Scientist: The target is uS7, a protein of the small ribosomal subunit, from Endomicrobium trichonymphae.

Its sequence is: MPRKALKPKEKRGLPEPDSKFGSVQIARFISKLNFEGKKSIAESIMYGSFDIIKERTGEDPVSVFNRALENIRPLLEVRPRRVGGATYQVPMEVPVIRSTTLAINWLIGIARSKTGKPMREKLAQEIIDASKKEGAAVKKREDTHKMAEANKAFAHYRW

The starting design, a 65-residue minibinder, is: ESLMEELKRNGKLILSYLEEGKSADEVLAFLKEKGHSDLFLEFLRNHIENYYKGEKAPFEKIAQQ

Here is the predicted structure of the unmutated complex.
Amino acid sequence: MPRKALKPKEKRGLPEPDSKFGSVQIARFISKLNFEGKKSIAESIMYGSFDIIKERTGEDPVSVFNRALENIRPLLEVRPRRVGGATYQVPMEVPVIRSTTLAINWLIGIARSKTGKPMREKLAQEIIDASKKEGAAVKKREDTHKMAEANKAFAHYRW
Amino acid sequence: ESLMEELKRNGKLILSYLEEGKSADEVLAFLKEKGHSDLFLEFLRNHIENYYKGEKAPFEKIAQQ
Repeated sequence: MPRKALKPKEKRGLPEPDSKFGSVQIARFISKLNFEGKKSIAESIMYGSFDIIKERTGEDPVSVFNRALENIRPLLEVRPRRVGGATYQVPMEVPVIRSTTLAINWLIGIARSKTGKPMREKLAQEIIDASKKEGAAVKKREDTHKMAEANKAFAHYRW
Repeated sequence: ESLMEELKRNGKLILSYLEEGKSADEVLAFLKEKGHSDLFLEFLRNHIENYYKGEKAPFEKIAQQ
């Protein structure tokens, strides 16, 4: 087995499937959840959140998680571009890999920003809310799209 | 209401504050007190920053509609 002295660079955007569910999407999430290289802690948080999802919804937590990500992934965003002396927010279509990365990062960031509960519980509830098209991560998608629409006049600065 | 419609509706007031030399933070704080959303404030901040960098005409045109 080749030894990875460091976590492998993404294999052209596809990590190894997660050990519990065989899912590349879950593996991507665990990788982004991983703080300071402590993968076992990230796995414990993720799989613990799935137990809470199952308990609270009665549904397959993998199904709920995948639905949550689909509901969070943006189609459009603004990206800054300097033109002359000004910076414009230019609407851009979001590639699939990036849209998934954004959804994962928003979900994790929102869960981390809450206090007073274990991370596994905060994450579980955010995933549940997003699966129902509710919660702060879905609101972030909606706001991201509103910002892109508001800046449609700058679409000619796309790159 | 779209963010651009919200900007047009408040444009003369916002422009008057900018012409008085109020900072971006001051203008945004006043609008927050008036109930404008954080999303609108984020949208407006970019326009105010461009205004102070000397790119005034696009903002002035919008604000005077």

Where does it sit?

Colleague: Against a helix near the target's C-terminus and a neighboring strand and loop. The binder's L3, L39, E42 and F43 gather around target M147, H47 meets F154, and N46 and N50 hydrogen-bond to the backbone of T87. Throughout, residues numbered above 65 are the target's. All structures and binding effects here are computed and would need confirming by experiment.

Scientist: Each round modifies the template, the best design so far. In what direction, if any, would F43K with K53P move binding?

Colleague: Sharply downward, by prediction, with no reliable binding arrangement. F43, on helix 3, rests against M147 and A150, while K53 only grazes G85 and T87. Lysine brings charge to a nonpolar patch and proline can disrupt a helix, so either could be responsible.

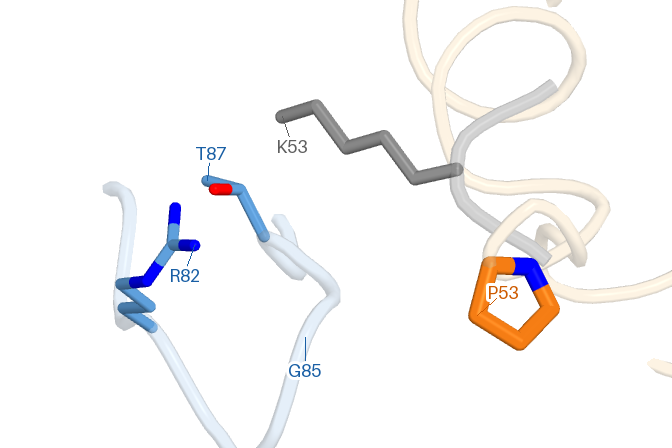
K53P overlaid on the template's pose near R82, G85 and T87, with the old side chain gray, the new one orange and target residues blue. These views use one predicted model apiece and draw its polar contacts as dashes; the text follows the consensus of the predictions, so the two can differ.

Scientist: Would L3Y with E55D help or hurt the interaction?

Colleague: Hurt badly, the prediction says, again leaving the placement uncertain. L3, on helix 1, touches M147 and A150, and loop residue E55 touches A86. Tyrosine may be too bulky or aspartate too short; this pair cannot separate them.

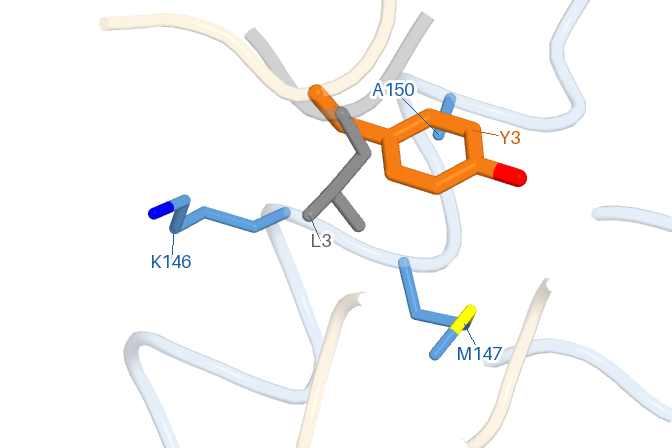
L3Y overlaid on the template's pose beside K146, M147 and A150.

Scientist: Is the variant with E19R and A57K worse at binding than the template?

Colleague: No, it is predicted to be better, and both substitutions carry forward. Neither position, on helices 1 and 4 respectively, holds a steady target contact before or after. N46 even loses its bond to T87, and H47 its contact with F154, so the contacts don't explain the gain.

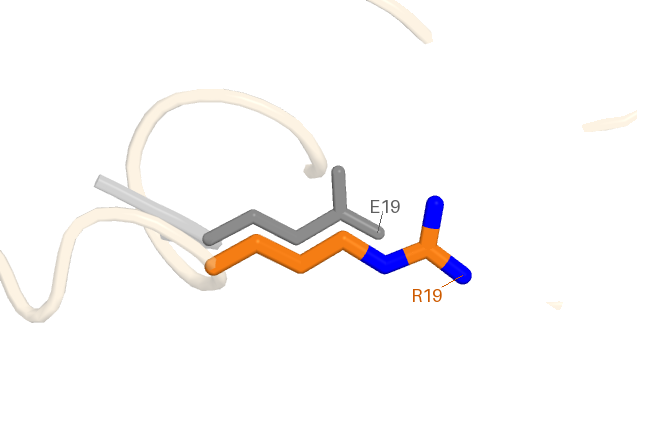
E19R, with no target residue close enough to draw.

Scientist: Is E55L worth synthesizing if my goal is tighter binding?

Colleague: No, it is expected to bind worse. Leucine lies against A86 as glutamate does, and N46 recovers its bond to T87. Perhaps a purely nonpolar side chain is poorly suited to this loop position.

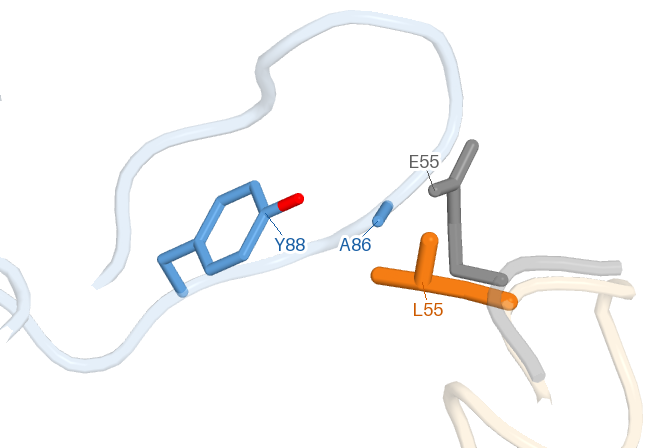
E55L beside A86 and Y88.

Scientist: Which way would L39E with E42N move binding?

Colleague: Far downward in the prediction, with no dependable pose. On helix 3, L39 lies across D143, K146 and M147, and E42 also touches M147. Glutamate at 39 would replace nonpolar packing with a negative charge near D143, a plausible cause, though E42N could contribute.

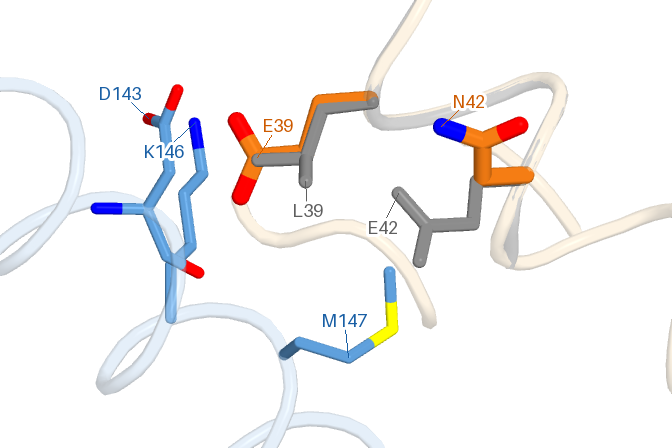
L39E and E42N overlaid on the template's pose near D143, K146 and M147.

Scientist: Would E55H help or hurt?

Colleague: It is predicted to help, and it joins the template. Histidine keeps the A86 contact, adds G85 and hydrogen-bonds to the backbone of G84. The N46 bond to T87 returns, but it does with leucine too. The likelier advantage is a polar ring that can both pack and bond against the exposed backbone of a glycine-rich loop.

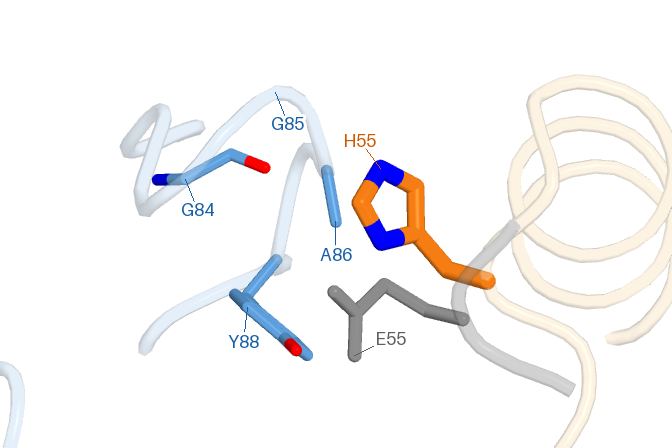
E55H beside G84, G85, A86 and Y88.

Scientist: Is the variant with L3Q and E42L a worse binder than the template?

Colleague: Yes, much worse by prediction, and it finds no convincing placement. In the template, L3 touches K146, M147 and A150, and E42 touches M147. Polar glutamine may be a poor replacement for leucine there, but the effect of E42L isn't separated out.

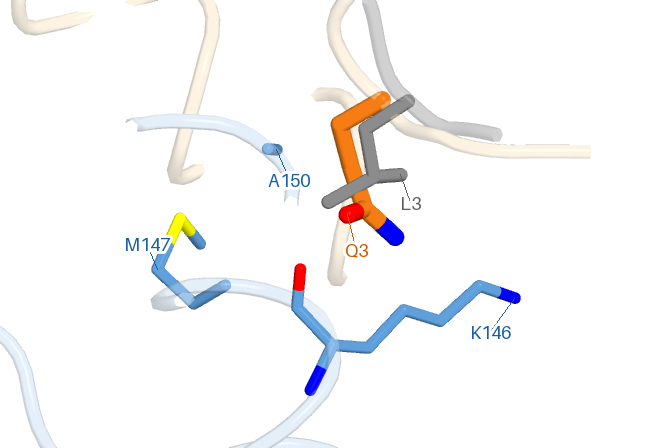
L3Q overlaid on the template's pose beside K146, M147 and A150.

Scientist: Is L3Y on its own worth making?

Colleague: No, its predicted binding is far worse. Tyrosine hydrogen-bonds to K146 and still touches A150, but gives up M147. Across the interface, K53 gains a bond to T87, and H55 switches its backbone bond from G84 to G85. The added bonds don't compensate, suggesting that leucine's size and shape fit better.

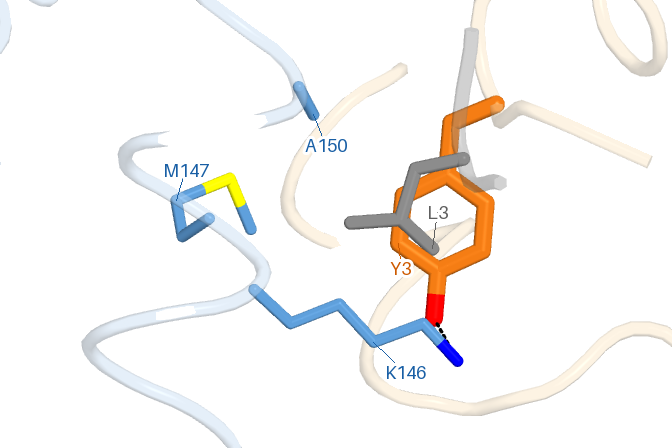
L3Y beside K146, M147 and A150.

Scientist: In what direction would F30A move binding?

Colleague: Strongly upward, as modelled, so it enters the template. Position 30, on helix 2, has no steady target contact with either side chain. Yet the pose shifts: L3 leaves M147, and M4 settles against A153, F154 and Y157. Removing a bulky ring may let the helices repack and present helix 1 to that aromatic patch.

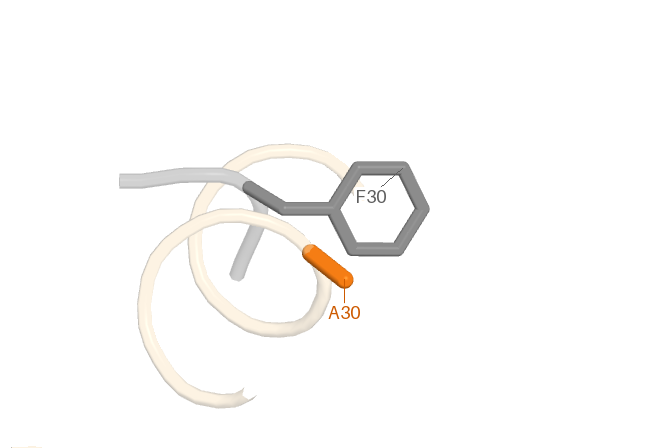
F30A, with no target residue near enough to show.

Scientist: Would L7R with E42R help or hurt?

Colleague: Hurt greatly, according to the prediction, which yields no trustworthy pose. L7, on helix 1, sits against F154, and E42 against M147. Both would become long, positively charged side chains facing nonpolar partners, and either might be the problem.

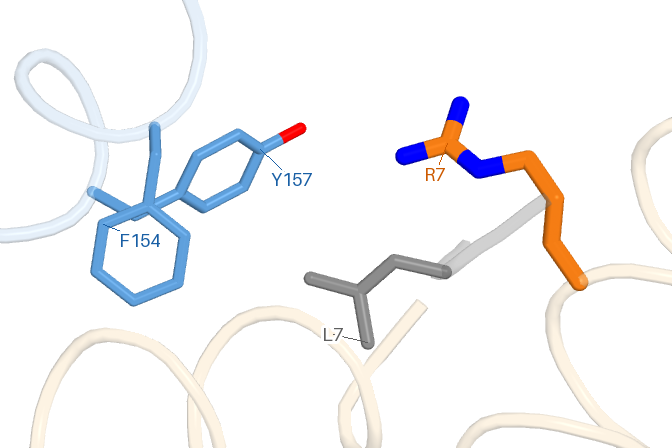
L7R overlaid on the template's pose near F154 and Y157.

Scientist: Does the variant with F43L and K61S bind worse than the template?

Colleague: Yes, it is computed to be worse. F43 now spans M147, A150, N151 and F154, whereas leucine reaches only the first two. K61, on helix 4, lies against Y157 and W159 and bonds to the W159 backbone, while serine has no lasting contact. M4 also leaves its patch as L3 returns to M147. Both substitutions sacrifice reach, so I can't blame just one.

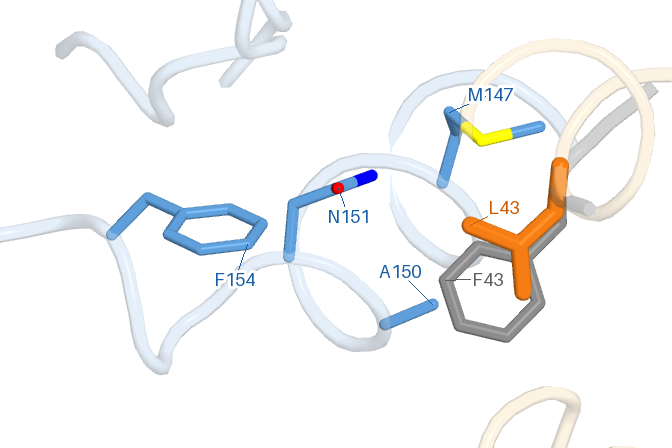
F43L beside M147, A150, N151 and F154.

Scientist: Is G21S worth synthesizing?

Colleague: No, it is expected to bind far worse. Neither residue at this loop position makes steady contact with the target, but M4 loses A153, F154 and Y157, while H55 picks up G85. Glycine allows backbone angles that serine disfavors, so the turn after helix 1 may need it to position that helix.

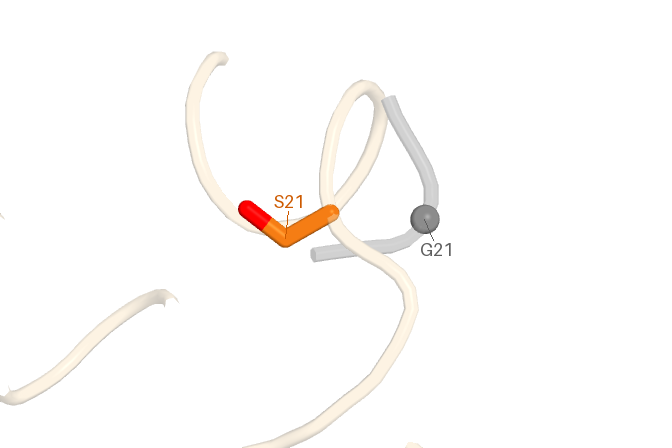
G21S, with the old binder overlaid on the new pose and no target residue close enough to draw.

Scientist: Where would F43Y take binding?

Colleague: Steeply downward, by prediction. Tyrosine keeps M147 and A150 but loses N151 and F154. M4 comes off its patch, while L3 regains M147 and H55 touches G85. The only addition is a hydroxyl, so this spot seems to have no room or bonding partner for one.

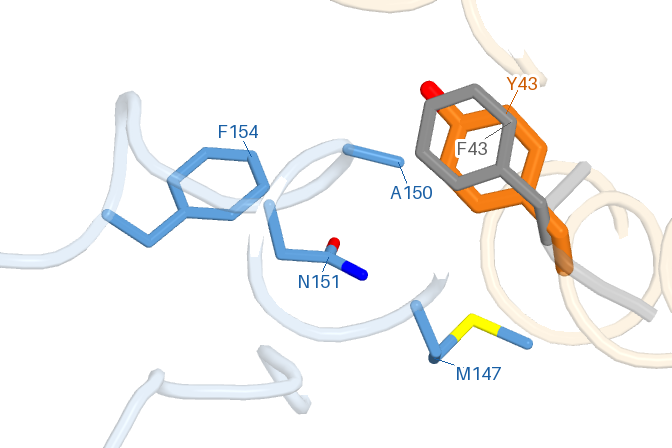
F43Y beside M147, A150, N151 and F154.

Scientist: Would P58I help or hurt?

Colleague: It is predicted to hurt a great deal. On helix 4, proline nestles against F154, Y157 and R158. With isoleucine the pose shifts, position 58 meets Y88 instead, and M4 loses its patch. Proline's compact ring and rigid backbone probably provide a fit that a branched side chain cannot.

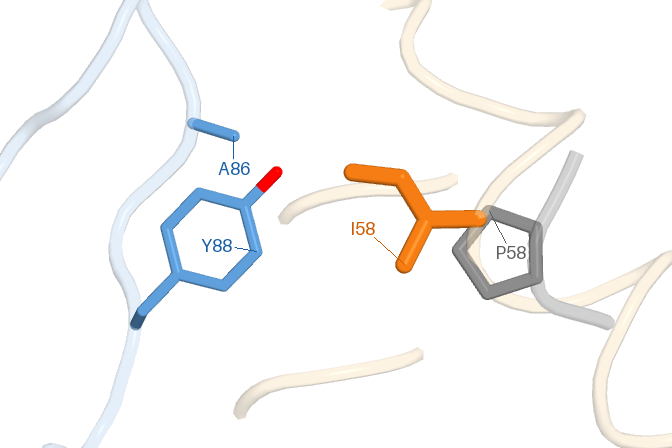
P58I near A86 and Y88, with the old binder overlaid on the new pose.

Scientist: Is the K8E variant worse than the template?

Colleague: Yes, much worse in the modelling. K8, on helix 1, both packs against Y157 and hydrogen-bonds to it. Glutamate keeps no steady contact, and M4 again loses its partners. Lysine's long stem and bond-donating tip appear to help hold helix 1 against the tyrosine.

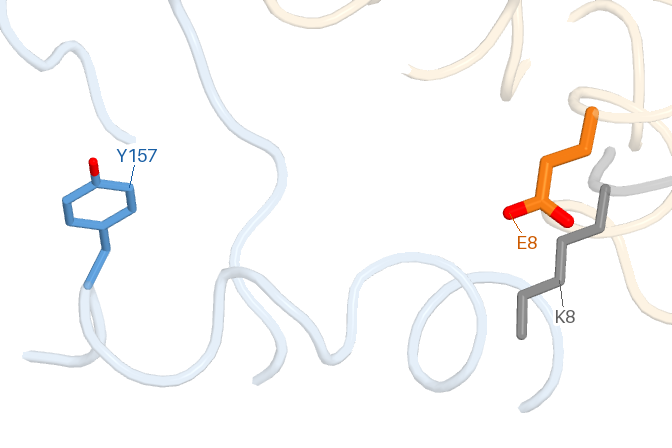
K8E beside Y157.

Scientist: Is I62F worth making for tighter binding?

Colleague: No, predicted binding is worse. Isoleucine, on helix 4, touches both F154 and Y157. Phenylalanine keeps only F154, and P58 loses R158. The larger ring may crowd this corner, even though its neighbors are aromatic.

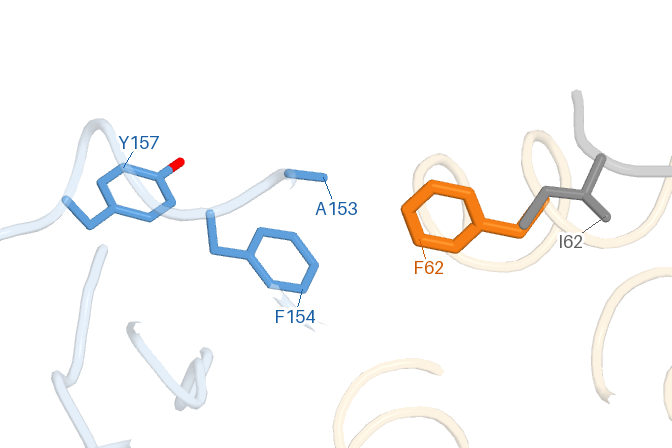
I62F beside A153, F154 and Y157.

Scientist: In what direction, if any, would E42Q with K56R move binding?

Colleague: None to speak of; predicted binding stays put, and so does the template. Glutamine touches M147 just as glutamate does, and position 56, on helix 4, has no steady contact either way. Shape may matter more than negative charge at 42, though the two substitutions could offset each other.

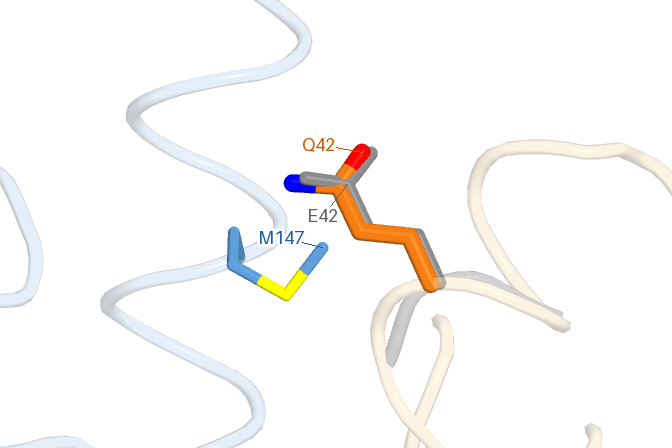
E42Q beside M147.

Scientist: Would K57Q help or hurt?

Colleague: Neither, really, by prediction, so lysine stays. It only brushes Y157, R158 and W159, whereas glutamine lies against W159 and bonds to its backbone. That closer contact brings no clear benefit, perhaps because a bond at the interface's edge merely replaces one to water.

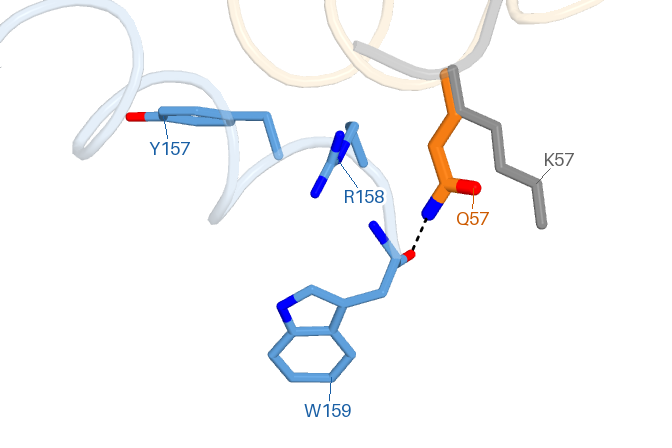
K57Q beside Y157, R158 and W159.

Scientist: Which design comes out best overall?

Colleague: The one carrying E19R, F30A, E55H and A57K, predicted to bind far better than the start, with a confidently modelled interface.

Its sequence is: ESLMEELKRNGKLILSYLREGKSADEVLAALKEKGHSDLFLEFLRNHIENYYKGHKKPFEKIAQQ

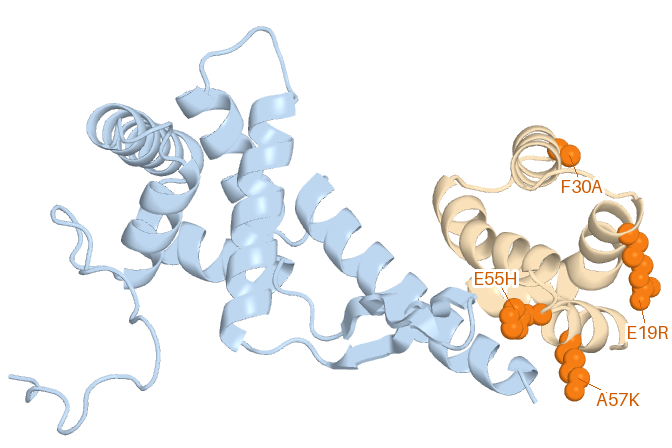
The whole final complex, with the target pale blue, the binder pale orange and side chains that differ from the start as orange spheres.

Scientist: So what does this target want from a binder?

Colleague: The predictions favor close, largely nonpolar packing along its helix. Around M147 and A150, that means leucines at binder positions 3 and 39, phenylalanine at 43, and glutamate or glutamine at 42. Around F154 and Y157, it means M4, L7, P58 and I62, with the long lysines K8 and K61 bonding to Y157 and the W159 backbone.

Polar side chains complete the modelled interface: H47 bonds to N151, and N46 and N50 to the T87 backbone. Histidine is favored at 55, against A86, although its G84 bond doesn't persist in the final design. Away from the target, the predictions favor glycine at 21 and alanine at 30, apparently because they let M4 reach the aromatic patch.

They argue against tyrosine at 3 or 43, phenylalanine at 62, isoleucine at 58, leucine at 55 and glutamate at 8. Charged replacements for nonpolar contacts also look risky, though those appear only in pairs of substitutions. An extra hydrogen bond is no guarantee of better predicted binding, especially when it costs packing.